A tryptophan in a loop near the front of the target chain was the most distinctive feature of this site: a broad aromatic surface within reach of a binder, beside strands rich in phenylalanine. The target was a DUF3859 domain-containing protein from Bacteria, and the binder was a nanobody. Structures and outcomes alike were computed by a structure prediction model; nothing here was measured at the bench, and whether any of these designs really binds is unknown.

Target sequence: MAKKKPDVSMHSHGLYDGWDRESKDLPNLVKITTEIETALDVEFGYILRIRNARNSKITFRIEHPPFKGPGGGIAPPFVGELYVKTNDFRFFLGDTIWAPVEDKRGEWRLITWLDGEKVADKTLTMV

Starting binder sequence: QVQLVESGGGLVQPGRSLRLSCAASGYPLEFLNTAWYRQAPGKQRELVASIYVSGSTDYADSVKGRFTISRDNGKNTVYLQMNSLKPEDTAVYYCNVPGSGYWGQGTQVTVSS

Modelled complex:
């Protein structure tokens, strides 16, 4: 029986509604866009659909505008890794705007790798 | 995906301690950066402490030396140990995984005589 090849597609990107805290579901897409109004509590990002890749490693990076971290220097890029849990897996990468709002304005570059292969590289502009 | 539940808040007198917990489901926090934020009434949410995948930590000047962030990988939980609490530490405290977009309900900490 032939092993199915991993497949990654961008299911959606742009503006999302907030997370339902009583649900395990991902946020719902509100608008497909690469330009999103910068306002408190705005949820933005993308959802990838990852098939035939259970136990593969997701690594991600978000290059964000140069807002300050806790120690007062420029906050480093957001990074992390996790494992694909099923053979039809949906992965949200993004953020929710917090205060101060103005230093979150600008380009947010969202990058995802699967087992070291880049599978998404999307820039969203917070305007 | 990642869901986070904050707990451990309460009403305490100045100078006392509390330990907050951030329990995650979905993904191991061992491989994710985690941060604590707080938001006082009428104020904007501010970043308080971060723990990185490497285990290194970073703190806002207002809490440095009093608060300690730590991670227990076996319980998939990140903690905020808050010592020498002051009235200005009164806030709702949230944990967050940068890049997840998820914000829970938070846990209230009130420091008052």
């Amino acid at each position: 029986m032939a092993k199915k090849k991993p497949d990654v597609s961008m299911h959606s990107h742009g503006l999302y509604d907030g997370w339902d805290r009583e649900s395990k579901d991902l946020p719902n897409l509100v608008k497909i866009t690469t330009e999103i109004e910068t306002a408190l509590d705005v949820e933005f990002g993308y959802i990838l659909r990852i098939r035939n890749a259970r136990n593969s490693k997701i690594t991600f990076r978000i290059e964000h505008p140069p807002f300050k971290g806790p120690g007062g220097g420029i906050a480093p890029p957001f990074v992390g890794e996790l494992y694909v849990k099923t053979n039809d897996f949906r992965f949200f990468l993004g953020d929710t705007i917090w205060a101060p709002v103005e230093d979150k304005r600008g380009e947010w570059r969202l990058i995802t790798w699967l087992d070291g292969e880049k599978v998404a590289d999307k820039t969203l502009t917070m305007v | 995906q990642v869901q986070l539940v904050e707990s451990g808040g309460g009403l305490v007198q100045p100078g006392r301690s509390l330990r907050l917990s951030c329990a995650a489901s979905g993904y191991p926090l061992e491989f994710l950066n985690t941060a604590w934020y707080r938001q006082a009434p009428g104020k904007q949410r501010e970043l308080v402490a971060s723990i990185y995948v490497s285990g290194s930590t970073d703190y806002a000047d207002s809490v440095k030396g009093r608060f300690t962030i730590s991670r227990d990988n076996g319980k998939n939980t990140v903690y905020l140990q808050m010592n020498s609490l002051k009235p200005e530490d009164t806030a709702v405290y949230y944990c967050n995984v940068p890049g997840s977009g998820y914000w829970g309900q938070g846990t209230q900490v009130t420091v008052s005589s």

Numbering ran sequentially along each chain. The tryptophan was the target's W19. In the starting model, the binder's Q1 and Y102 rested on it, and the backbone of the binder's G101 hydrogen-bonded to it. CDR1 lay along the target's G80, E81 and L82, CDR2 covered P70, G71 and P76, and CDR3 reached F78 and G94. Each step below was compared with the parent sequence, meaning the best design so far.

## Step 1: Y27I, F31Y, D58S

Y27I and F31Y in CDR1 were combined with D58S in CDR2. After these swaps, the binder was predicted to show a large loss in affinity relative to the parent sequence, which was kept. Before, Y27 lay against the target's L82 and K85, F31 paired backbone to backbone with E81 and also touched its side, and D58 sat on P70 and G71. The variant could not be placed reliably, so its new contacts are unknown. One inference is that isoleucine gave up the aromatic surface that Y27 offered L82 and K85.

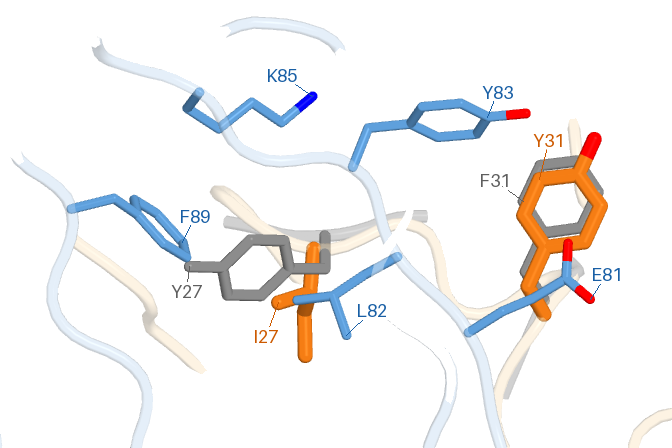
Y27I and F31Y beside the target's E81, L82 and K85, with the old side chains in gray, the new ones in orange and the target's residues in blue. The close-ups each come from a single predicted structure, whose polar contacts are dashed; the text counts only contacts that most of the models share.

## Step 2: Y27E, F31R, P98D

Y27E and F31R in CDR1 were joined by P98D in CDR3. The takeaway for this trio was that predicted binding deteriorated, and the parent sequence stayed. Y27 and F31 had the CDR1 contacts described above, while P98 rested on the target's F78. No trustworthy pose came back for the variant. Perhaps D98 was a poor match for F78, since it set a negative charge where a nonpolar side chain had been.

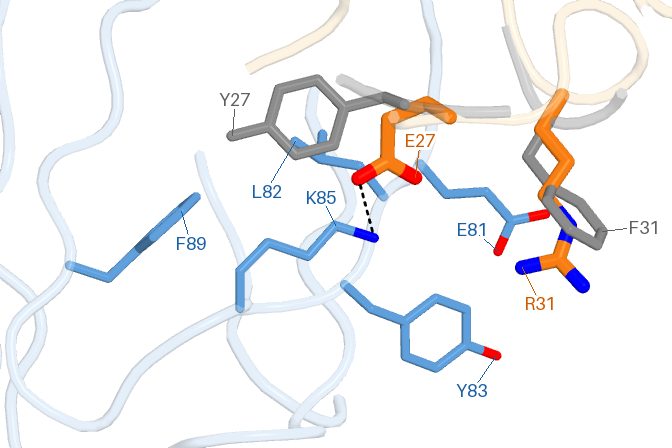
Y27E and F31R beside the target's E81, L82 and K85.

## Step 3: Y52S, D58G, G99Y

Y52S and D58G in CDR2 were made together with G99Y in CDR3. After the swaps, the binder likely bound much more loosely, according to the prediction, and the parent sequence was retained. Y52 had covered the target's P76, D58 had touched P70 and G71, and G99 had paired backbone to backbone with G94. The model was unsure where the variant sat. A plausible reason is that S52 and G58 left much less side chain to cover the prolines.

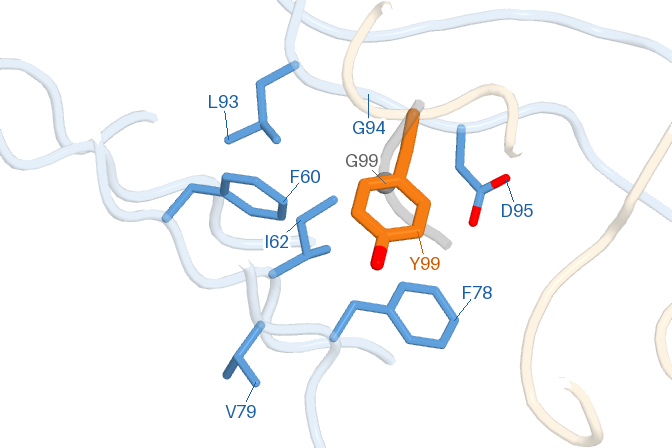
G99Y near the target's F78, G94 and D95.

## Step 4: G99D, S100H, Y102R

Three neighbors in CDR3 changed at once: G99D, S100H and Y102R. The binder carrying them underperformed the parent sequence by a wide margin in the prediction, so the parent went forward unchanged. G99 had its backbone pairing with the target's G94, S100 made only marginal contact with W19, F92 and G94, and Y102 lay on W19. The variant's placement was too uncertain to read. D99 may have suffered from charge repulsion, as the target's acidic D95 comes right after G94.

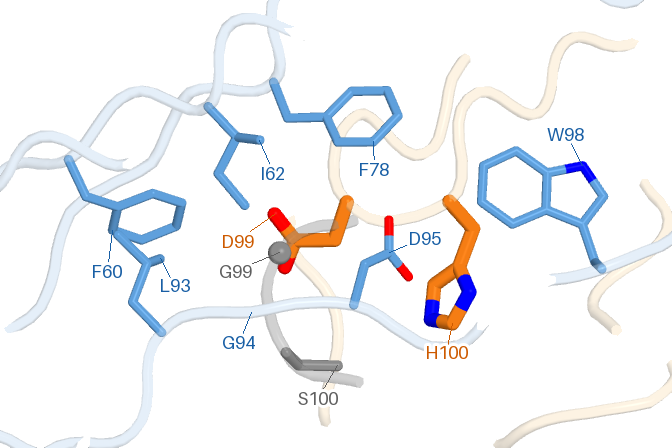
G99D and S100H near the target's F78, G94 and D95.

## Step 5: Y27N, F31D, G101A

Y27N and F31D in CDR1 came with G101A in CDR3. Together they seemed to diminish predicted affinity strongly, and the parent sequence was kept. Y27 had packed against the target's L82 and K85, F31 had met E81, and the backbone of G101 had hydrogen-bonded to W19. Again, no dependable pose showed what replaced these contacts. F31D probably placed one negative charge near another, that of E81.

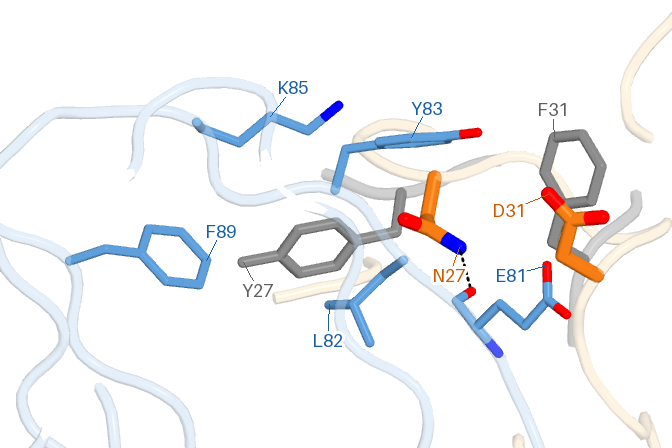
Y27N and F31D beside the target's E81, L82 and K85.

## Step 6: P98V

P98V was a single swap in CDR3. Under it, predicted affinity for the target went down sharply, and the parent sequence remained. P98 had rested on the target's F78, but the variant's own pose was not reliable. Valine is also nonpolar, so a lost greasy character is no obvious cause, and the contacts do not explain the size of the drop.

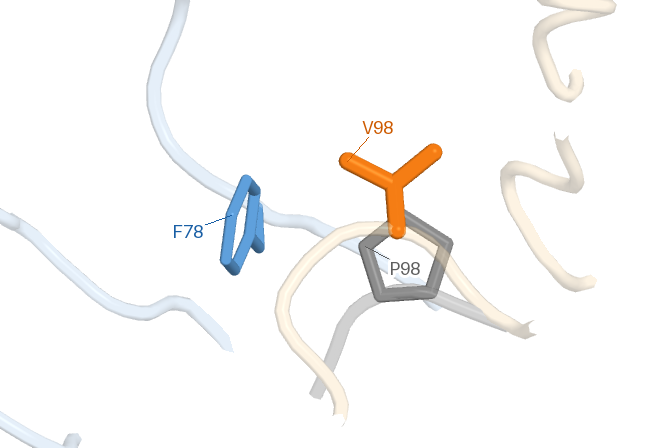
P98V at the target's F78, with the variant laid onto the earlier design's pose.

## Step 7: F31L, Y59R, S100D

F31L in CDR1, Y59R in CDR2 and S100D in CDR3 were swapped together. After this, the binder was predicted to show a large loss in affinity relative to the parent sequence, which carried on. F31 had met the target's E81, Y59 had only grazed P70 and G71, and S100 had lightly touched W19, F92 and G94. The new arrangement could not be resolved with confidence. D100 may have been unwelcome because it brought a charge toward the aromatic W19 and F92.

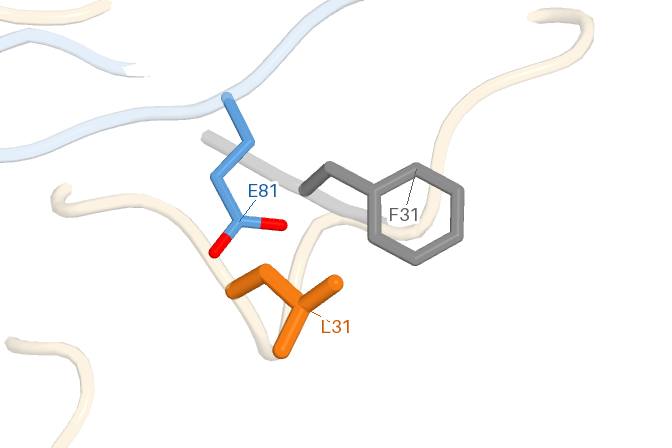
F31L beside the target's E81.

## Step 8: F31N

F31N changed one CDR1 residue. The takeaway was that predicted binding improved, and the design with N31 became the parent sequence. Like F31 before it, N31 paired backbone to backbone with the target's E81 and rested against it. Elsewhere, the binder's Q3 lost its contact with K24. The inferred reason is that a compact, polar, uncharged side chain suited charged E81 better than a large greasy ring did.

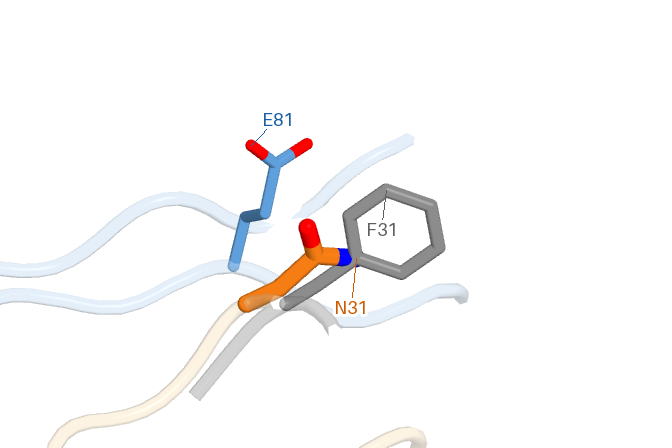
F31N beside the target's E81.

## Step 9: N33Y

N33Y was another single CDR1 swap. After it, the binder likely bound much more loosely, by prediction, and the parent sequence with N31 was kept. N33 had only skimmed the target's P77, F78 and V79, whereas Y33 packed firmly on F78. D58 also gained a side-chain hydrogen bond to the backbone of G71. However, N31 lost its backbone pairing with E81, and G101 lost a backbone hydrogen bond to T96. The bulk of tyrosine probably disturbed those neighbors.

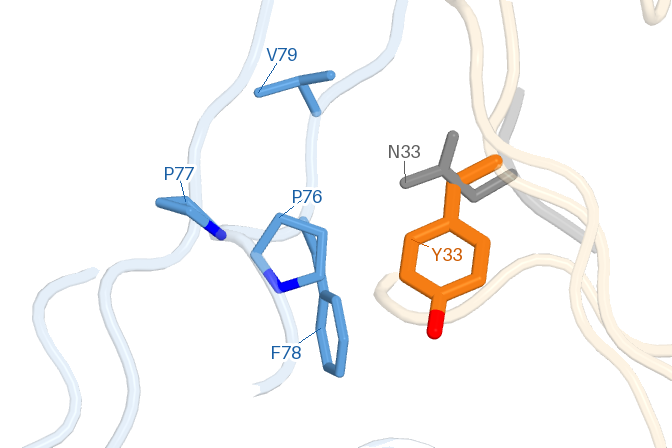
N33Y near the target's P77, F78 and V79.

## Step 10: L32F

L32F altered the next CDR1 position along. The binder with this swap outperformed the parent sequence in the prediction and replaced it. L32 had covered the target's F60 and G80; F32 kept both and also reached E81 and L82. V2 now touched W19, D58 hydrogen-bonded to the backbone of G71, and the backbone of G99 to D95. In exchange, backbone bonds from G26 to K85, A60 to P70 and G101 to W19 disappeared. The larger aromatic surface of phenylalanine likely paid for these losses.

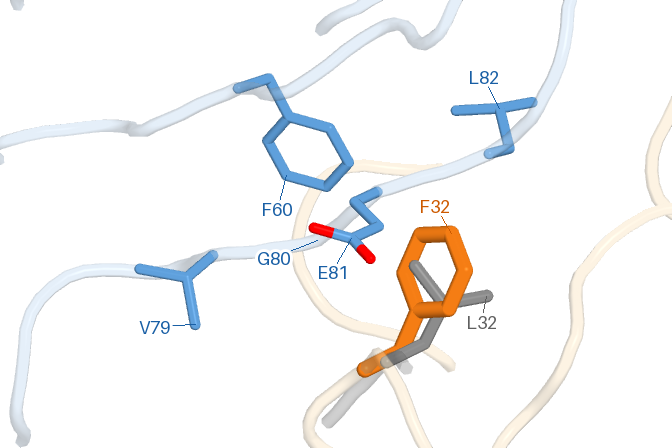
L32F against the target's F60, G80, E81 and L82.

## Step 11: N33D

N33D returned to the middle of CDR1. Alone, it seemed to diminish predicted affinity, and the parent sequence stayed. D33 skimmed the target's P77, F78 and V79 just as N33 had. G101 regained its backbone hydrogen bond to W19, but Q1 no longer touched W19, and backbone bonds from G99 to D95 and S100 to W19 were lost. Here the added charge appeared to buy no contact of its own.

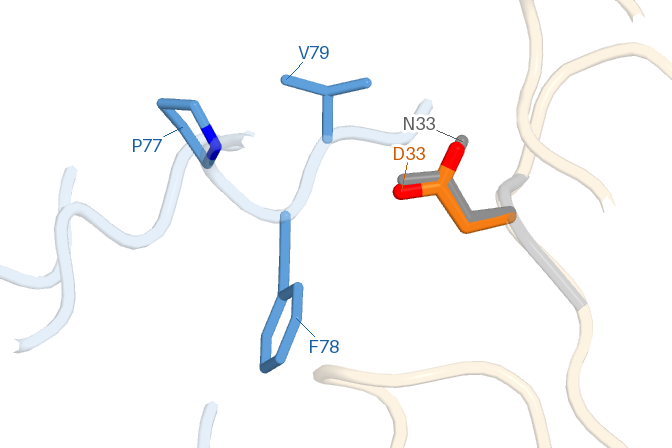
N33D near the target's P77, F78 and V79.

## Step 12: N31K, F32Y, Y52G

N31K and F32Y in CDR1 were paired with Y52G in CDR2. Under these swaps, predicted affinity for the target went down sharply, so N31, F32 and Y52 all stayed. N31 had met the target's E81, F32 had covered F60, G80, E81 and L82, and Y52 had packed on P76. The variant had no pose worth interpreting. Glycine has no side chain to cover P76, which may have contributed; any attraction between K31 and E81 was not enough to rescue the trio.

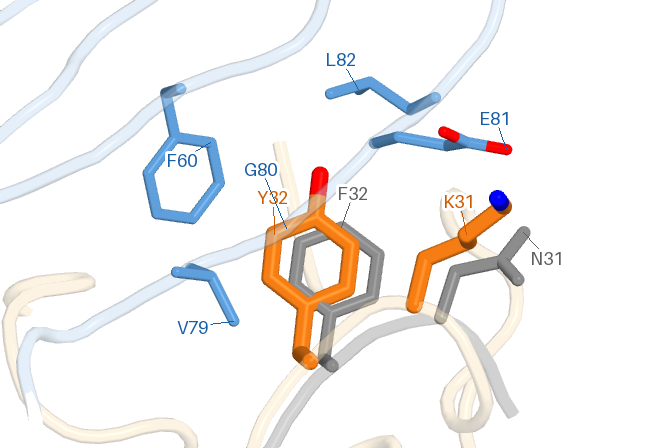
N31K and F32Y near the target's F60, E81 and L82, with the variant laid onto the earlier design's pose.

## Step 13: Y102W

Y102W was a lone CDR3 swap. After it, the binder was predicted to show a loss in affinity relative to the parent sequence, which was retained. W102 still lay on the target's W19, as Y102 had. G101 gained a backbone hydrogen bond to W19, while V2 lost its contact there and S100 its backbone bond. The larger ring system may simply have crowded this spot without adding a new partner.

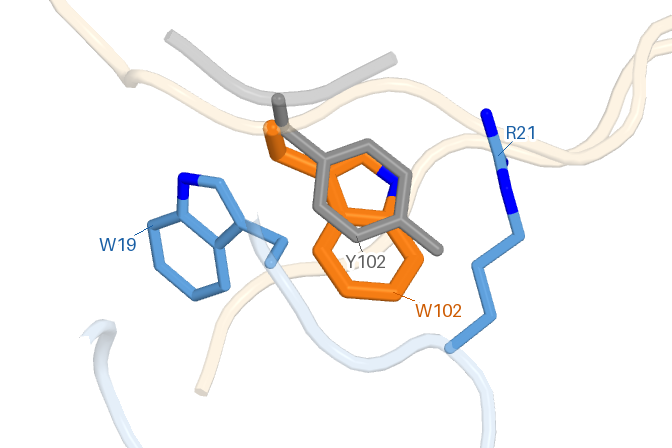
Y102W at the target's W19 and R21.

## Step 14: T34V, D58H, P98K

T34V in CDR1, D58H in CDR2 and P98K in CDR3 were introduced together. The takeaway was that predicted binding improved, and all three entered the parent sequence. Position 34 touched nothing on the target before or after. D58 had sat on P70 and bonded to the backbone of G71; H58 covered K68, G69 and P70 and bonded to the backbone of G69. K98 kept F78, added W98 and formed a salt bridge with D95.

The binder also shifted. Q44 reached L40, Y52 reached P70, and G26 regained its backbone bond to K85, while Q1 and V2 left W19 and L47 left G69. The opposite charges of K98 and D95 offer a likely reason, but the three swaps were not separated.

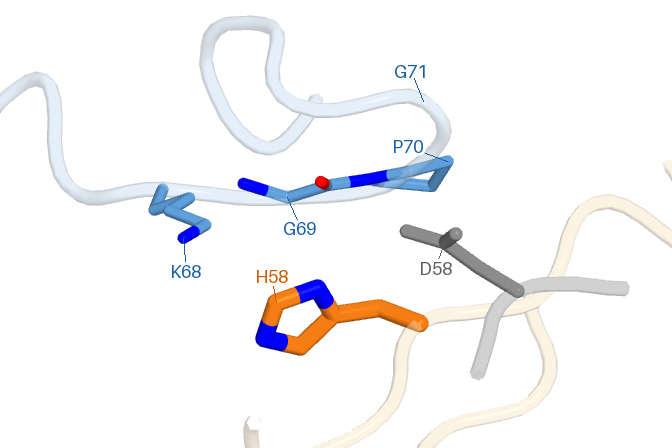
D58H at the target's K68, G69, P70 and G71.

## Step 15: S100T

S100T was a small CDR3 swap. After it, the binder likely bound more loosely, by prediction, and S100 was kept. S100 had only brushed the target's F92 and G94; T100 packed on F60 instead. The pose shifted, and H58 lost its contact with K68. The extra bulk of threonine may have cost more at CDR2 than it earned at F60.

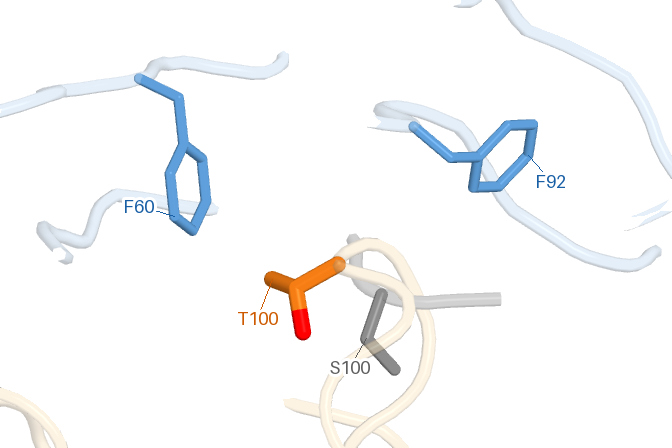
S100T near the target's F60 and F92.

## Step 16: V53I

V53I lengthened a nonpolar side chain in CDR2. The binder with this swap underperformed the parent sequence in the prediction, and V53 stayed. V53 had packed on the target's V79, while I53 touched F67, F78 and W98 in a different overall pose. Greasy contacts were therefore not lacking; the added size probably did not fit the original arrangement.

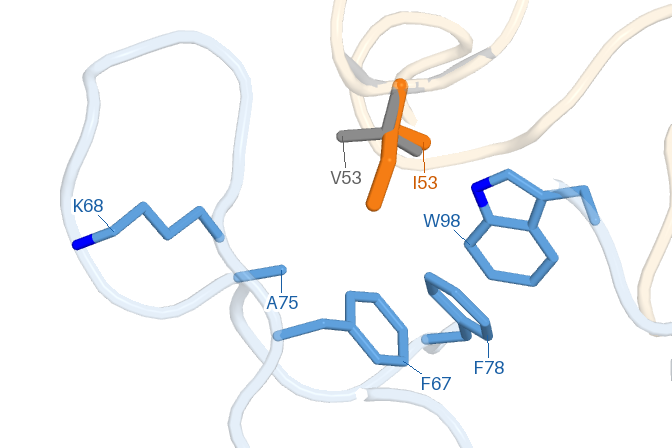
V53I near the target's F67, F78 and W98, with the old binder laid onto the new pose.

## Step 17: N33D, S100T, Y102N

N33D in CDR1 was combined with S100T and Y102N in CDR3. Together they seemed to enhance predicted affinity, and all three joined the parent sequence. N33 had hydrogen-bonded to the backbone of the target's P77; D33 bonded to the backbone of V79 and packed on F78. T100 still only brushed its surroundings, W19, F92 and G94. N102 settled on W19, which Y102 had barely reached.

Q1 also gained F91 and F92, and the side chain of W103 bonded to T96. N33D and S100T had each lost ground alone, against earlier parents, and Y102N was never tried alone. The gain therefore belongs to the set, perhaps because the less bulky N102 left room for the others.

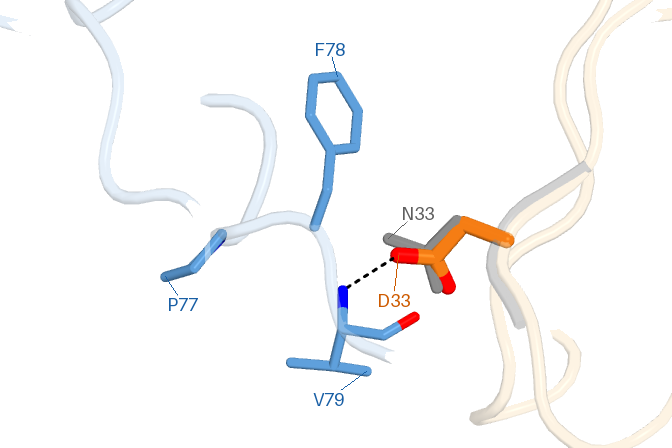
N33D near the target's P77, F78 and V79.

## Step 18: T57I, G99Q, T100M

T57I in CDR2 joined G99Q and T100M in CDR3. Under these swaps, predicted affinity for the target went down sharply, and the parent sequence from step 17 stood. T57 had grazed the target's P70 and G71, but I57 touched nothing steadily. Q99 kept the backbone pairing with G94, packed on I62, F78 and D95, and hydrogen-bonded to D95. M100 moved onto F60. The pose was different, so the two bulkier CDR3 side chains probably gained contacts at the expense of the overall fit.

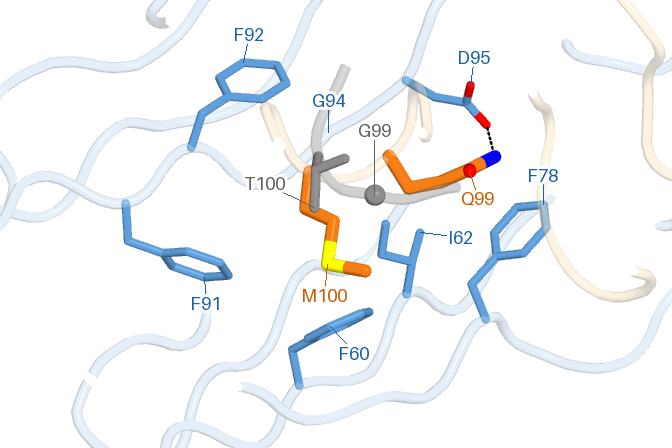
G99Q and T100M near the target's F60, F78, G94 and D95.

## The best design

The best design was the one from step 17, predicted to be far better than the start, with a confidently modelled interface. It carried F31N, L32F, N33D, T34V, D58H, P98K, S100T and Y102N.

Final binder sequence: QVQLVESGGGLVQPGRSLRLSCAASGYPLENFDVAWYRQAPGKQRELVASIYVSGSTHYADSVKGRFTISRDNGKNTVYLQMNSLKPEDTAVYYCNVKGTGNWGQGTQVTVSS

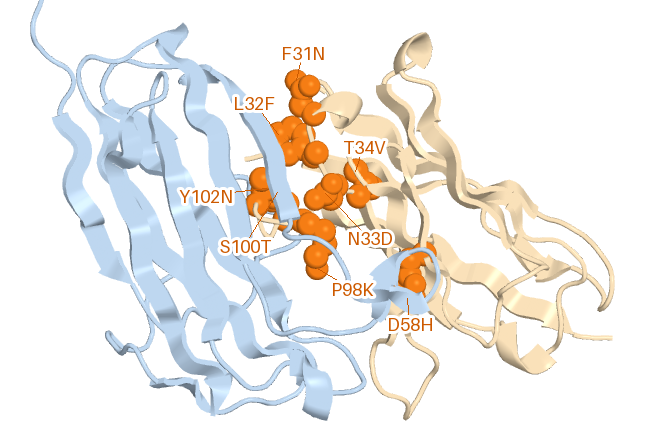
The whole final complex, with the target in pale blue, the binder in pale orange and the side chains that differ from the start as orange spheres.

## What this target wants from a binder

The predictions favored a CDR1 that follows the target's G80 to L82 stretch. Position 31 wanted a small, neutral, polar side chain beside E81: N31 won on its own, while tyrosine, leucine and charged residues all lost, though always in company. Position 32 wanted the broad, greasy ring of phenylalanine over F60 and L82. Y27, resting on L82 and K85, was best left alone, since every replacement lost, again only in combinations.

In CDR2, the predictions favored Y52 over the target's prolines and compact V53 at V79. H58 suited K68, G69 and P70, but it arrived with other swaps.

In CDR3, K98 could pair with D95 while resting on F78, although its share of the gain was not isolated; valine there lost alone. G99 was best kept, as tyrosine, aspartate and glutamine each featured in a large loss. Position 102 favored asparagine over tryptophan at W19, but asparagine was tested only alongside D33 and T100. Those two residues lost when introduced singly and won as part of that set.

The main things to avoid were extra bulk at positions 33, 53 and 102, negative charge near E81 or D95, and trust in contact gains alone: several swaps touched more of the target and were still predicted to bind worse.